# A nanobody against the active-site face of thioredoxin

A tryptophan sits just ahead of thioredoxin's redox-active cysteine pair, offering a broad aromatic surface amid the loops this nanobody (VHH) covers. Every structure and binding outcome here is predicted by computation, and none is measured.

Target sequence: MASNVTDKSFEEEVLKSDLPVLVDFWAEWCSPCRMLTPIIEEISKDLESKVKVLKMNIDENPEIPSKYGIRSIPTVMLFKNGEQKDTKVGLHQKNSLIEWINNNI

Starting nanobody: EVQLVESGGRLVRTGGSLRLSCAASGFTFSDYDMGWFRQAPGKEREVVAAINSDGSDPWHADFVKGRFTISRDNAKNTVYLQMNSLKPEDTAVYYCAAARFVGGYSLDRRDRYWGQGTQVTVSS

Predicted starting complex, target first:
């Protein structure tokens, strides 16, 4: 199950992580964000040893989304070694996301 | 010309009920997700409820859950907010908004269509 990350925990949980981190930016009011959630949970389980999967609620945590230029949701962003590696905006199929993750880790 | 026209806002007593309507024109209503937002004086605009384009996935903020119900009628190009068990803290200008999902929902409020708002006042 993907854990939540906050503005306060982001440095420790994402930037200082030993594994690559997938961050899912979402909001409760966002219907496609809710459609993406089960896909993100499956990926978290399937890639448990290869990537850390976190979710960030953009209504509760305005700082990090602003810093990284999140302009639309859902958005998933990959981090590796403390650096942003790539971003995908919108709703995507599980296999497409796994391929994208594998190409960037 | 895109127009969103809210109506139904008025003064009501605590515990009362009110139904807001938002009539839309100038765009293909069934392609847009709709939402209700509110703004009290000195506060930021906050989302109250949202509903996807075909009406199959309504959502309500926790602070109104169980009291407010969003719905839409695509044949009438109208979105509604049924407001029950009203409290003084529900006092605000209520805005209708329309957004199209094209690869993502823009977080920029200027990329949405907005109505002019309707005042809801809940007295003690």
């Amino acid at each position: 199950m993907a854990s939540n990350v906050t503005d306060k925990s982001f440095e420790e949980e994402v930037l200082k992580s030993d594994l690559p981190v997938l961050v899912d930016f979402w909001a409760e009011w966002c219907s496609p964000c809710r459609m993406l959630t089960p896909i993100i949970e499956e990926i978290s389980k399937d890639l448990e040893s290869k990537v850390k999967v976190l979710k960030m609620n953009i209504d509760e945590n305005p700082e990090i989304p602003s810093k990284y230029g999140i302009r639309s949701i859902p958005t998933v962003m990959l981090f590796k070694n403390g650096e942003q590696k790539d971003t995908k905006v919108g709703l995507h199929q599980k296999n497409s996301l796994i391929e994208w993750i594998n190409n960037n880790i | 010309e895109v127009q969103l026209v809210e109506s139904g806002g008025r003064l009501v007593r605590t515990g009362g009920s009110l139904r807001l309507s938002c009539a839309a024109s100038g765009f293909t209503f069934s392609d847009y997700d709709m939402g209700w937002f509110r703004q009290a004086p000195g506060k930021e605009r906050e989302v109250v409820a949202a509903i996807n384009s075909d009406g199959s996935d309504p959502w309500h903020a926790d602070f109104v859950k169980g009291r407010f119900t969003i719905s839409r009628d695509n044949a009438k190009n109208t979105v509604y907010l049924q407001m029950n068990s009203l409290k003084p803290e529900d006092t605000a200008v209520y805005y209708c908004a329309a957004a199209r999902f094209v690869g993502g929902y823009s977080l920029d409020r200027r990329d949405r269509y907005w109505g002019q708002g309707t005042q809801v006042t809940v007295s003690s």

Numbering is sequential along each chain and follows no antibody scheme. At the start, binder V47, W59, Y105 and L107 surround that tryptophan, target W29. Binder D57 meets target S31 and R34, while the CDR3 backbone hydrogen-bonds to the backbone of target R71, I73 and G90. Each design is built on and compared with the parent, the best design so far.

## CDR2 and CDR3 around the active site

A50L/D57E comes first, and the predicted verdict is a loss. In the parent's CDR2, A50 grazes target W29, while D57 hydrogen-bonds to target S31 and forms a salt bridge with R34. Larger side chains may crowd this spot, but the design has no reliable pose to confirm it.

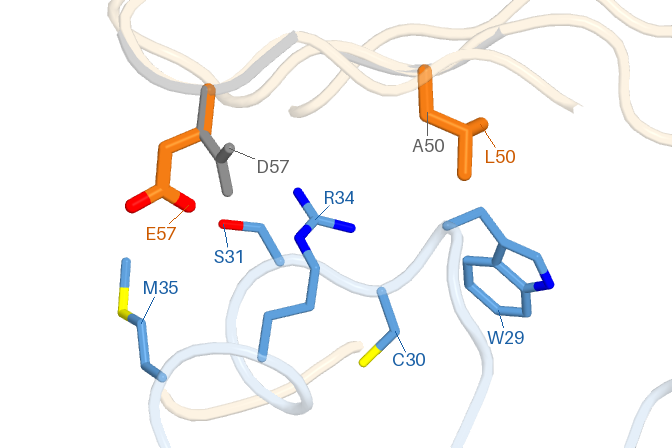
A50L/D57E laid onto the parent's pose near target W29, S31 and R34, with old side chains gray, new ones orange and target residues blue. The close-ups each come from a single predicted structure, whose polar contacts are dashed; a bond that most other predictions lack is treated as absent in the text.

G104H/R109P is predicted to be favorable for binding, and becomes the parent. In CDR3, G104 only brushes the target, whereas histidine lies against target V89 and G90. Position 109 makes no lasting contact either way. The added packing is a plausible cause, though proline could also stiffen the loop.

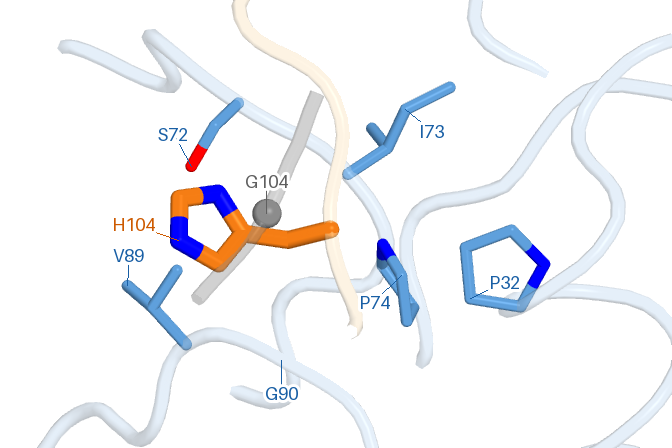
G104H beside target S72, V89 and G90.

Set against this parent, D33E/Y105T/S106L/L107G is predicted to bind far worse. Binder D33, in CDR1, and S106 are peripheral. Y105, however, covers target W29, C30 and P32, and L107 nestles among target W29, I58 and I70 through I73. Shrinking both probably removes essential hydrophobic surface, and no dependable pose emerges.

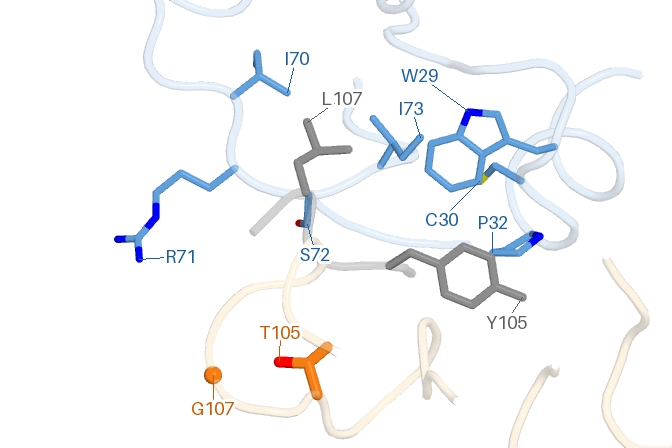
Y105T/L107G laid onto the parent's pose beside target W29, P32 and I73.

If the binder undergoes D57T/S106T, the complex is expected to form far less readily. Threonine cannot reproduce the salt bridge from D57 to target R34, and it adds a branch where S106 skims target R71 and S72. With the pose unresolved, either edit could be responsible.

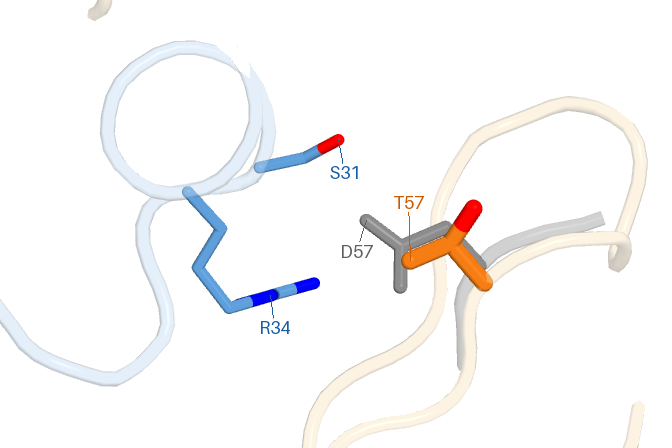
D57T beside target S31 and R34.

With N52W, the modelled complex seems far more loosely bound. This CDR2 asparagine only just reaches target S31, and the tryptophan design finds no convincing placement. A lightly contacting position may still lack room for a large ring.

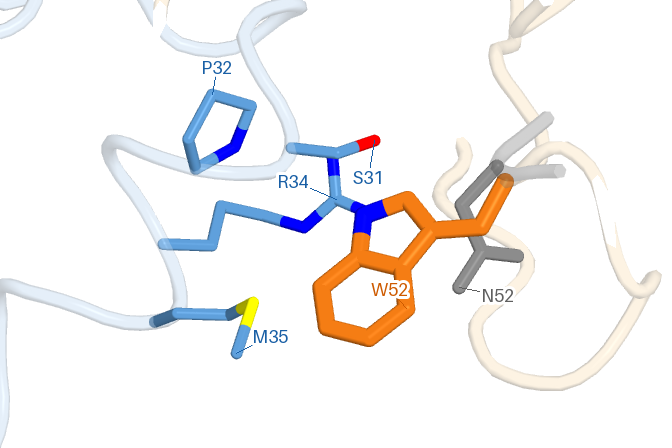
N52W near target S31, P32, R34 and M35.

For D57G/W59M/G103Y/S106D, the predicted verdict is a large loss. The edits remove the charge facing target R34 and the binder ring that rests on target E28, W29 and R34 and hydrogen-bonds to the E28 backbone. They also enlarge G103, now backbone-bonded to target L91, and add charge at peripheral S106. The pose is uncertain and the causes are inseparable.

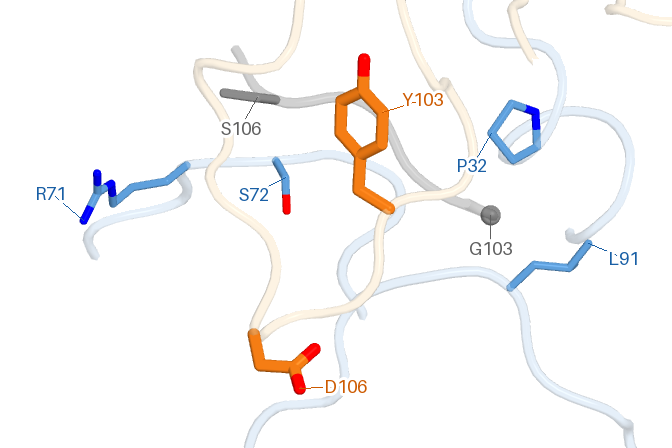
G103Y/S106D laid onto the parent's pose near target R71, S72 and L91.

## The S31 edge and the V89 strand of the target

N52S/S53G/H104G/P109R is computed to be strongly unfavorable. It returns CDR3 to its starting sequence, giving up the histidine's packing on target V89 and G90. In CDR2, N52 has little target contact and S53 nothing steady, so their edits might act through loop shape. No clear pose results.

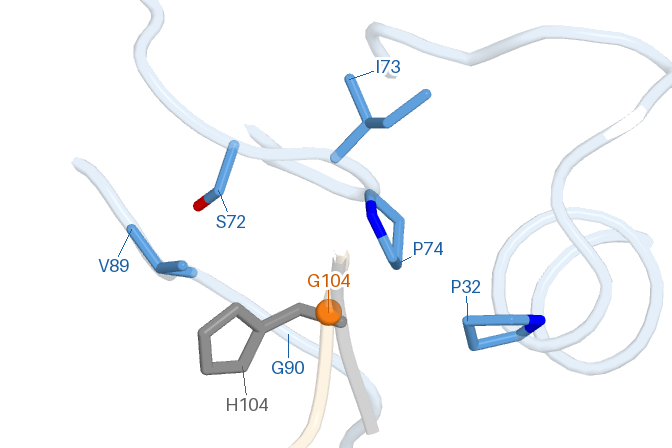
H104G beside target S72, V89 and G90.

The narrower N52S/H104G design is also judged far worse than the parent in predicted binding. Keeping binder S53 and P109 does not restore a credible pose. Lost histidine packing is a suspect again, but so is the shorter side chain near target S31.

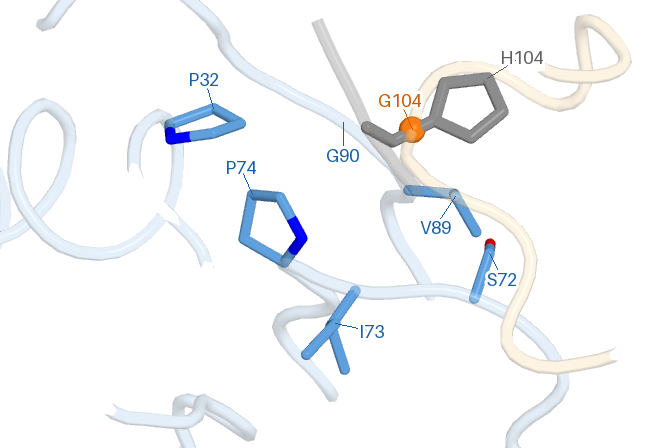
H104G with target I73, P74, V89 and G90.

With D57E alone, the complex is expected to form less readily. Glutamate keeps the salt bridge to target R34 but loses the hydrogen bond to S31, and binder W59 no longer rests on R34. Since the charge is unchanged, side-chain geometry appears to matter here.

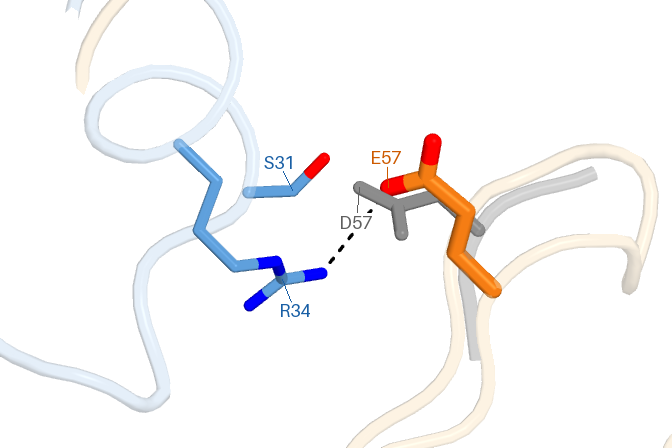
D57E facing target S31 and R34.

## CDR3 and the hollow beside target W29

With W59P/G103L/L107I/R112T, the modelled complex seems much looser. Proline removes the binder ring against target W29, leucine adds bulk by target L91, and isoleucine shifts the branch point of the side chain in the hollow. Binder R112 has no stable contact to lose. Without a trustworthy pose, no single edit takes the blame.

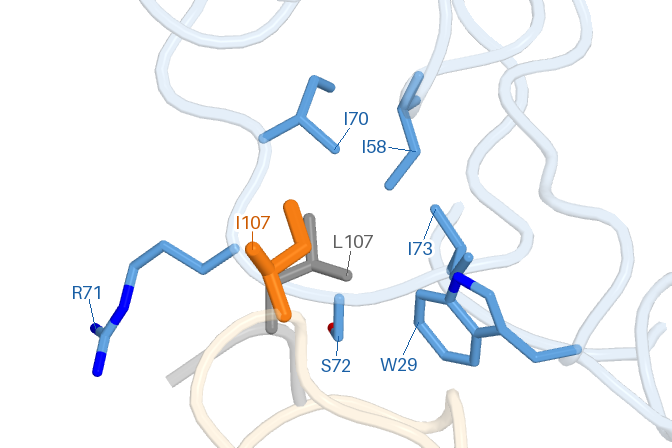
L107I among target W29, I58, I70 and I73.

The computed verdict on D33E/H104G is a large loss. The design lengthens an acid near target S31, strips the side chain covering target V89 and G90, and settles into no definite pose. H104G is again accompanied, so its own cost is unknown.

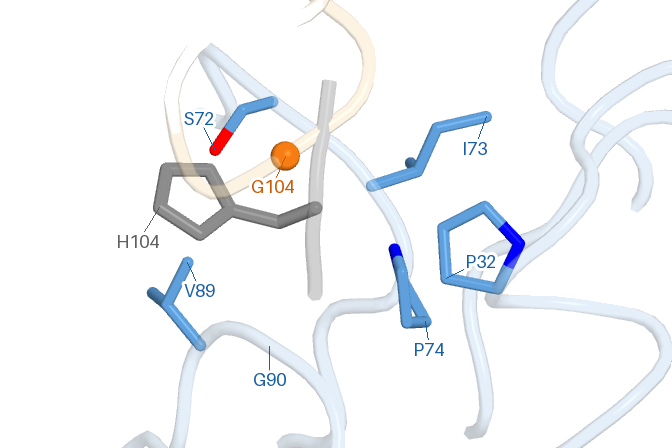
H104G opposite target V89 and G90.

G103K/L107F is predicted to be highly unfavorable. Phenylalanine is hydrophobic like leucine, but may be too wide for the hollow between target W29, I58 and I73. Lysine adds a long, charged chain where glycine bonds to the backbone of target L91. The pose is too uncertain to separate these effects.

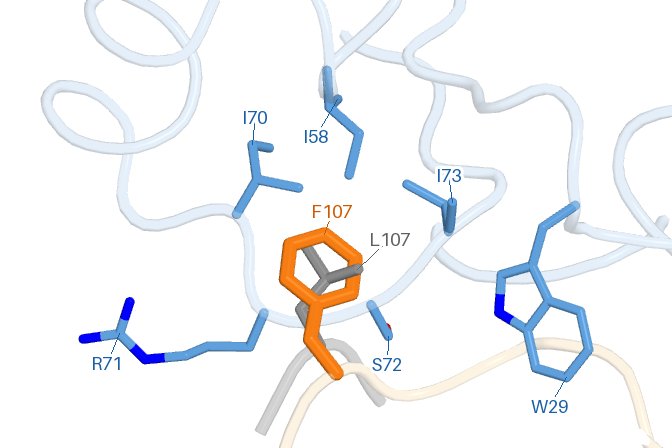
L107F among target W29, I58 and I73.

Compared with the parent, R112Y is predicted to bind better, and it is carried forward with G104H/R109P. Neither residue at this CDR3 position holds a steady target contact, so the contacts do not explain the gain.

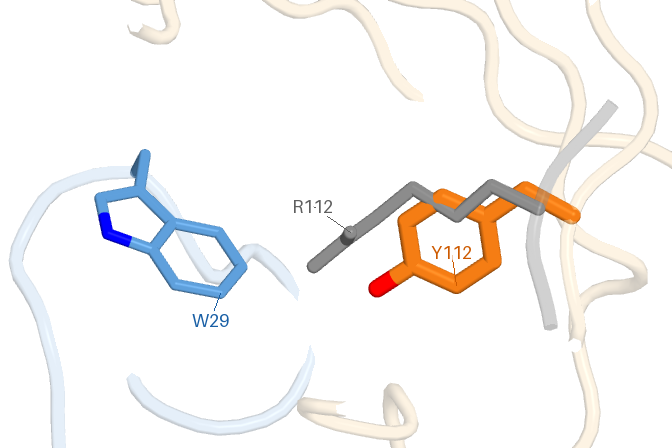
R112Y shown with target W29.

## The surface from target P32 to L91

If the binder takes F101R/G103V, the complex is expected to form less readily. F101 lies against target P32 and M35 in the parent, while arginine finds no lasting partner, perhaps because the patch is nonpolar. V103 keeps the backbone bond to target L91, but binder H104 loses its packing on target G90 and a hydrogen bond to S72.

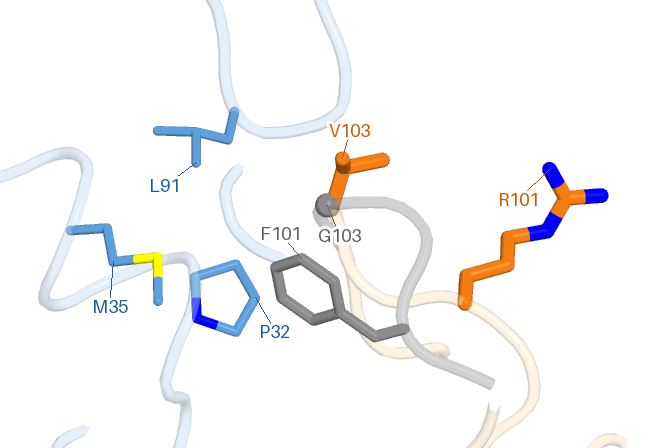
F101R/G103V near target P32, M35 and L91.

With Y105Q, the predicted complex seems more loosely bound. Glutamine preserves the hydrogen bonds to target S72 and I73 and still meets W29 and P32, but no longer covers C30. Binder W59 also loses its bond to target E28, and binder H104 its packing on target G90. The ring may therefore help seat the wider interface.

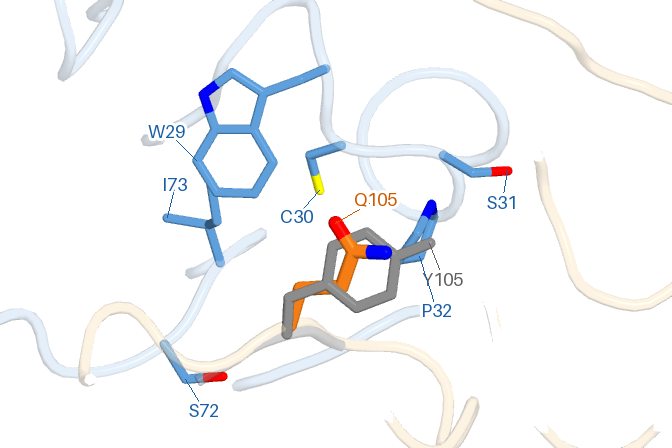
Y105Q among target W29, C30, P32 and I73.

For D33E alone, the predicted verdict is a large loss. D33 has no steady target contact in this parent. Glutamate grazes target S31, and binder H104 loses its bond to target S72. These small changes hardly explain so large a drop, but the edit may have contributed to the earlier losses that include it.

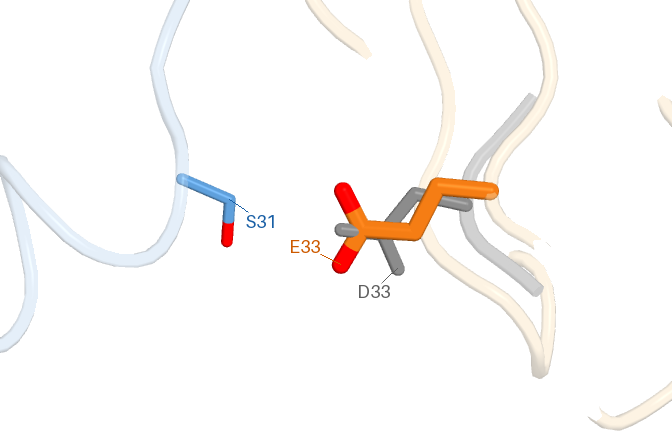
D33E near target S31.

A50T/D57R/G103D/H104W is predicted to be favorable, and all its edits are kept. T50 turns a glancing contact with target W29 into a hydrogen bond to its backbone. R57 gives up the salt bridge to target R34, but keeps a bond to S31 and lies against M35. D103 retains the backbone bond to target L91 and adds packing there. W104 covers target S72 and V89, giving up histidine's S72 bond and G90 contact. No edit can be credited alone, but the salt bridge is evidently dispensable in this combination.

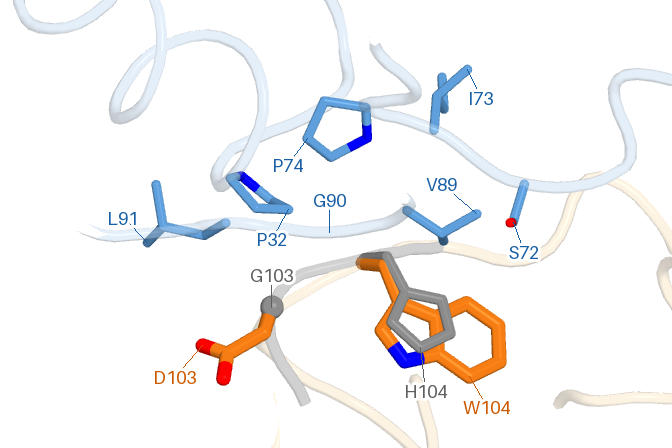
G103D/H104W beside target S72, V89, G90 and L91.

## The whole interface

The best design carries A50T/D57R/G103D/H104W/R109P/R112Y. It has a confidently modelled interface and is predicted to bind far better than the start.

Final nanobody: EVQLVESGGRLVRTGGSLRLSCAASGFTFSDYDMGWFRQAPGKEREVVATINSDGSRPWHADFVKGRFTISRDNAKNTVYLQMNSLKPEDTAVYYCAAARFVDWYSLDPRDYYWGQGTQVTVSS

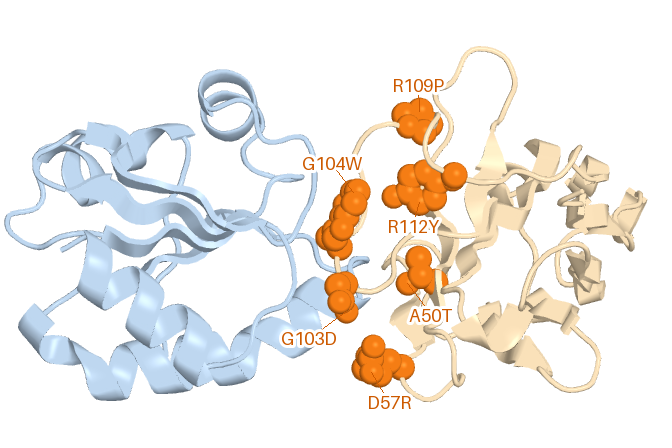
The final complex, with the target pale blue, the binder pale orange and side chains that differ from the start as orange spheres.

The predictions favor enclosing target W29 with binder V47, aromatic rings at 59 and 105, and leucine at 107, while the CDR3 backbone pairs with target R71, I73 and L91. Of those side chains, only Y105 is tested alone. Around this core, the preferred combination has a small hydrogen-bonding residue at 50, a residue at 57 that still bonds to target S31, aspartate at 103, and a ring at 104 against target V89. Binder P109 and Y112 are worth keeping despite their lack of steady contact.

The predictions disfavor glutamate at binder 33 or 57, tryptophan at 52 and glutamine at 105. Designs that replace W59, F101 or L107, or return 104 to glycine, also lose, though always alongside other edits.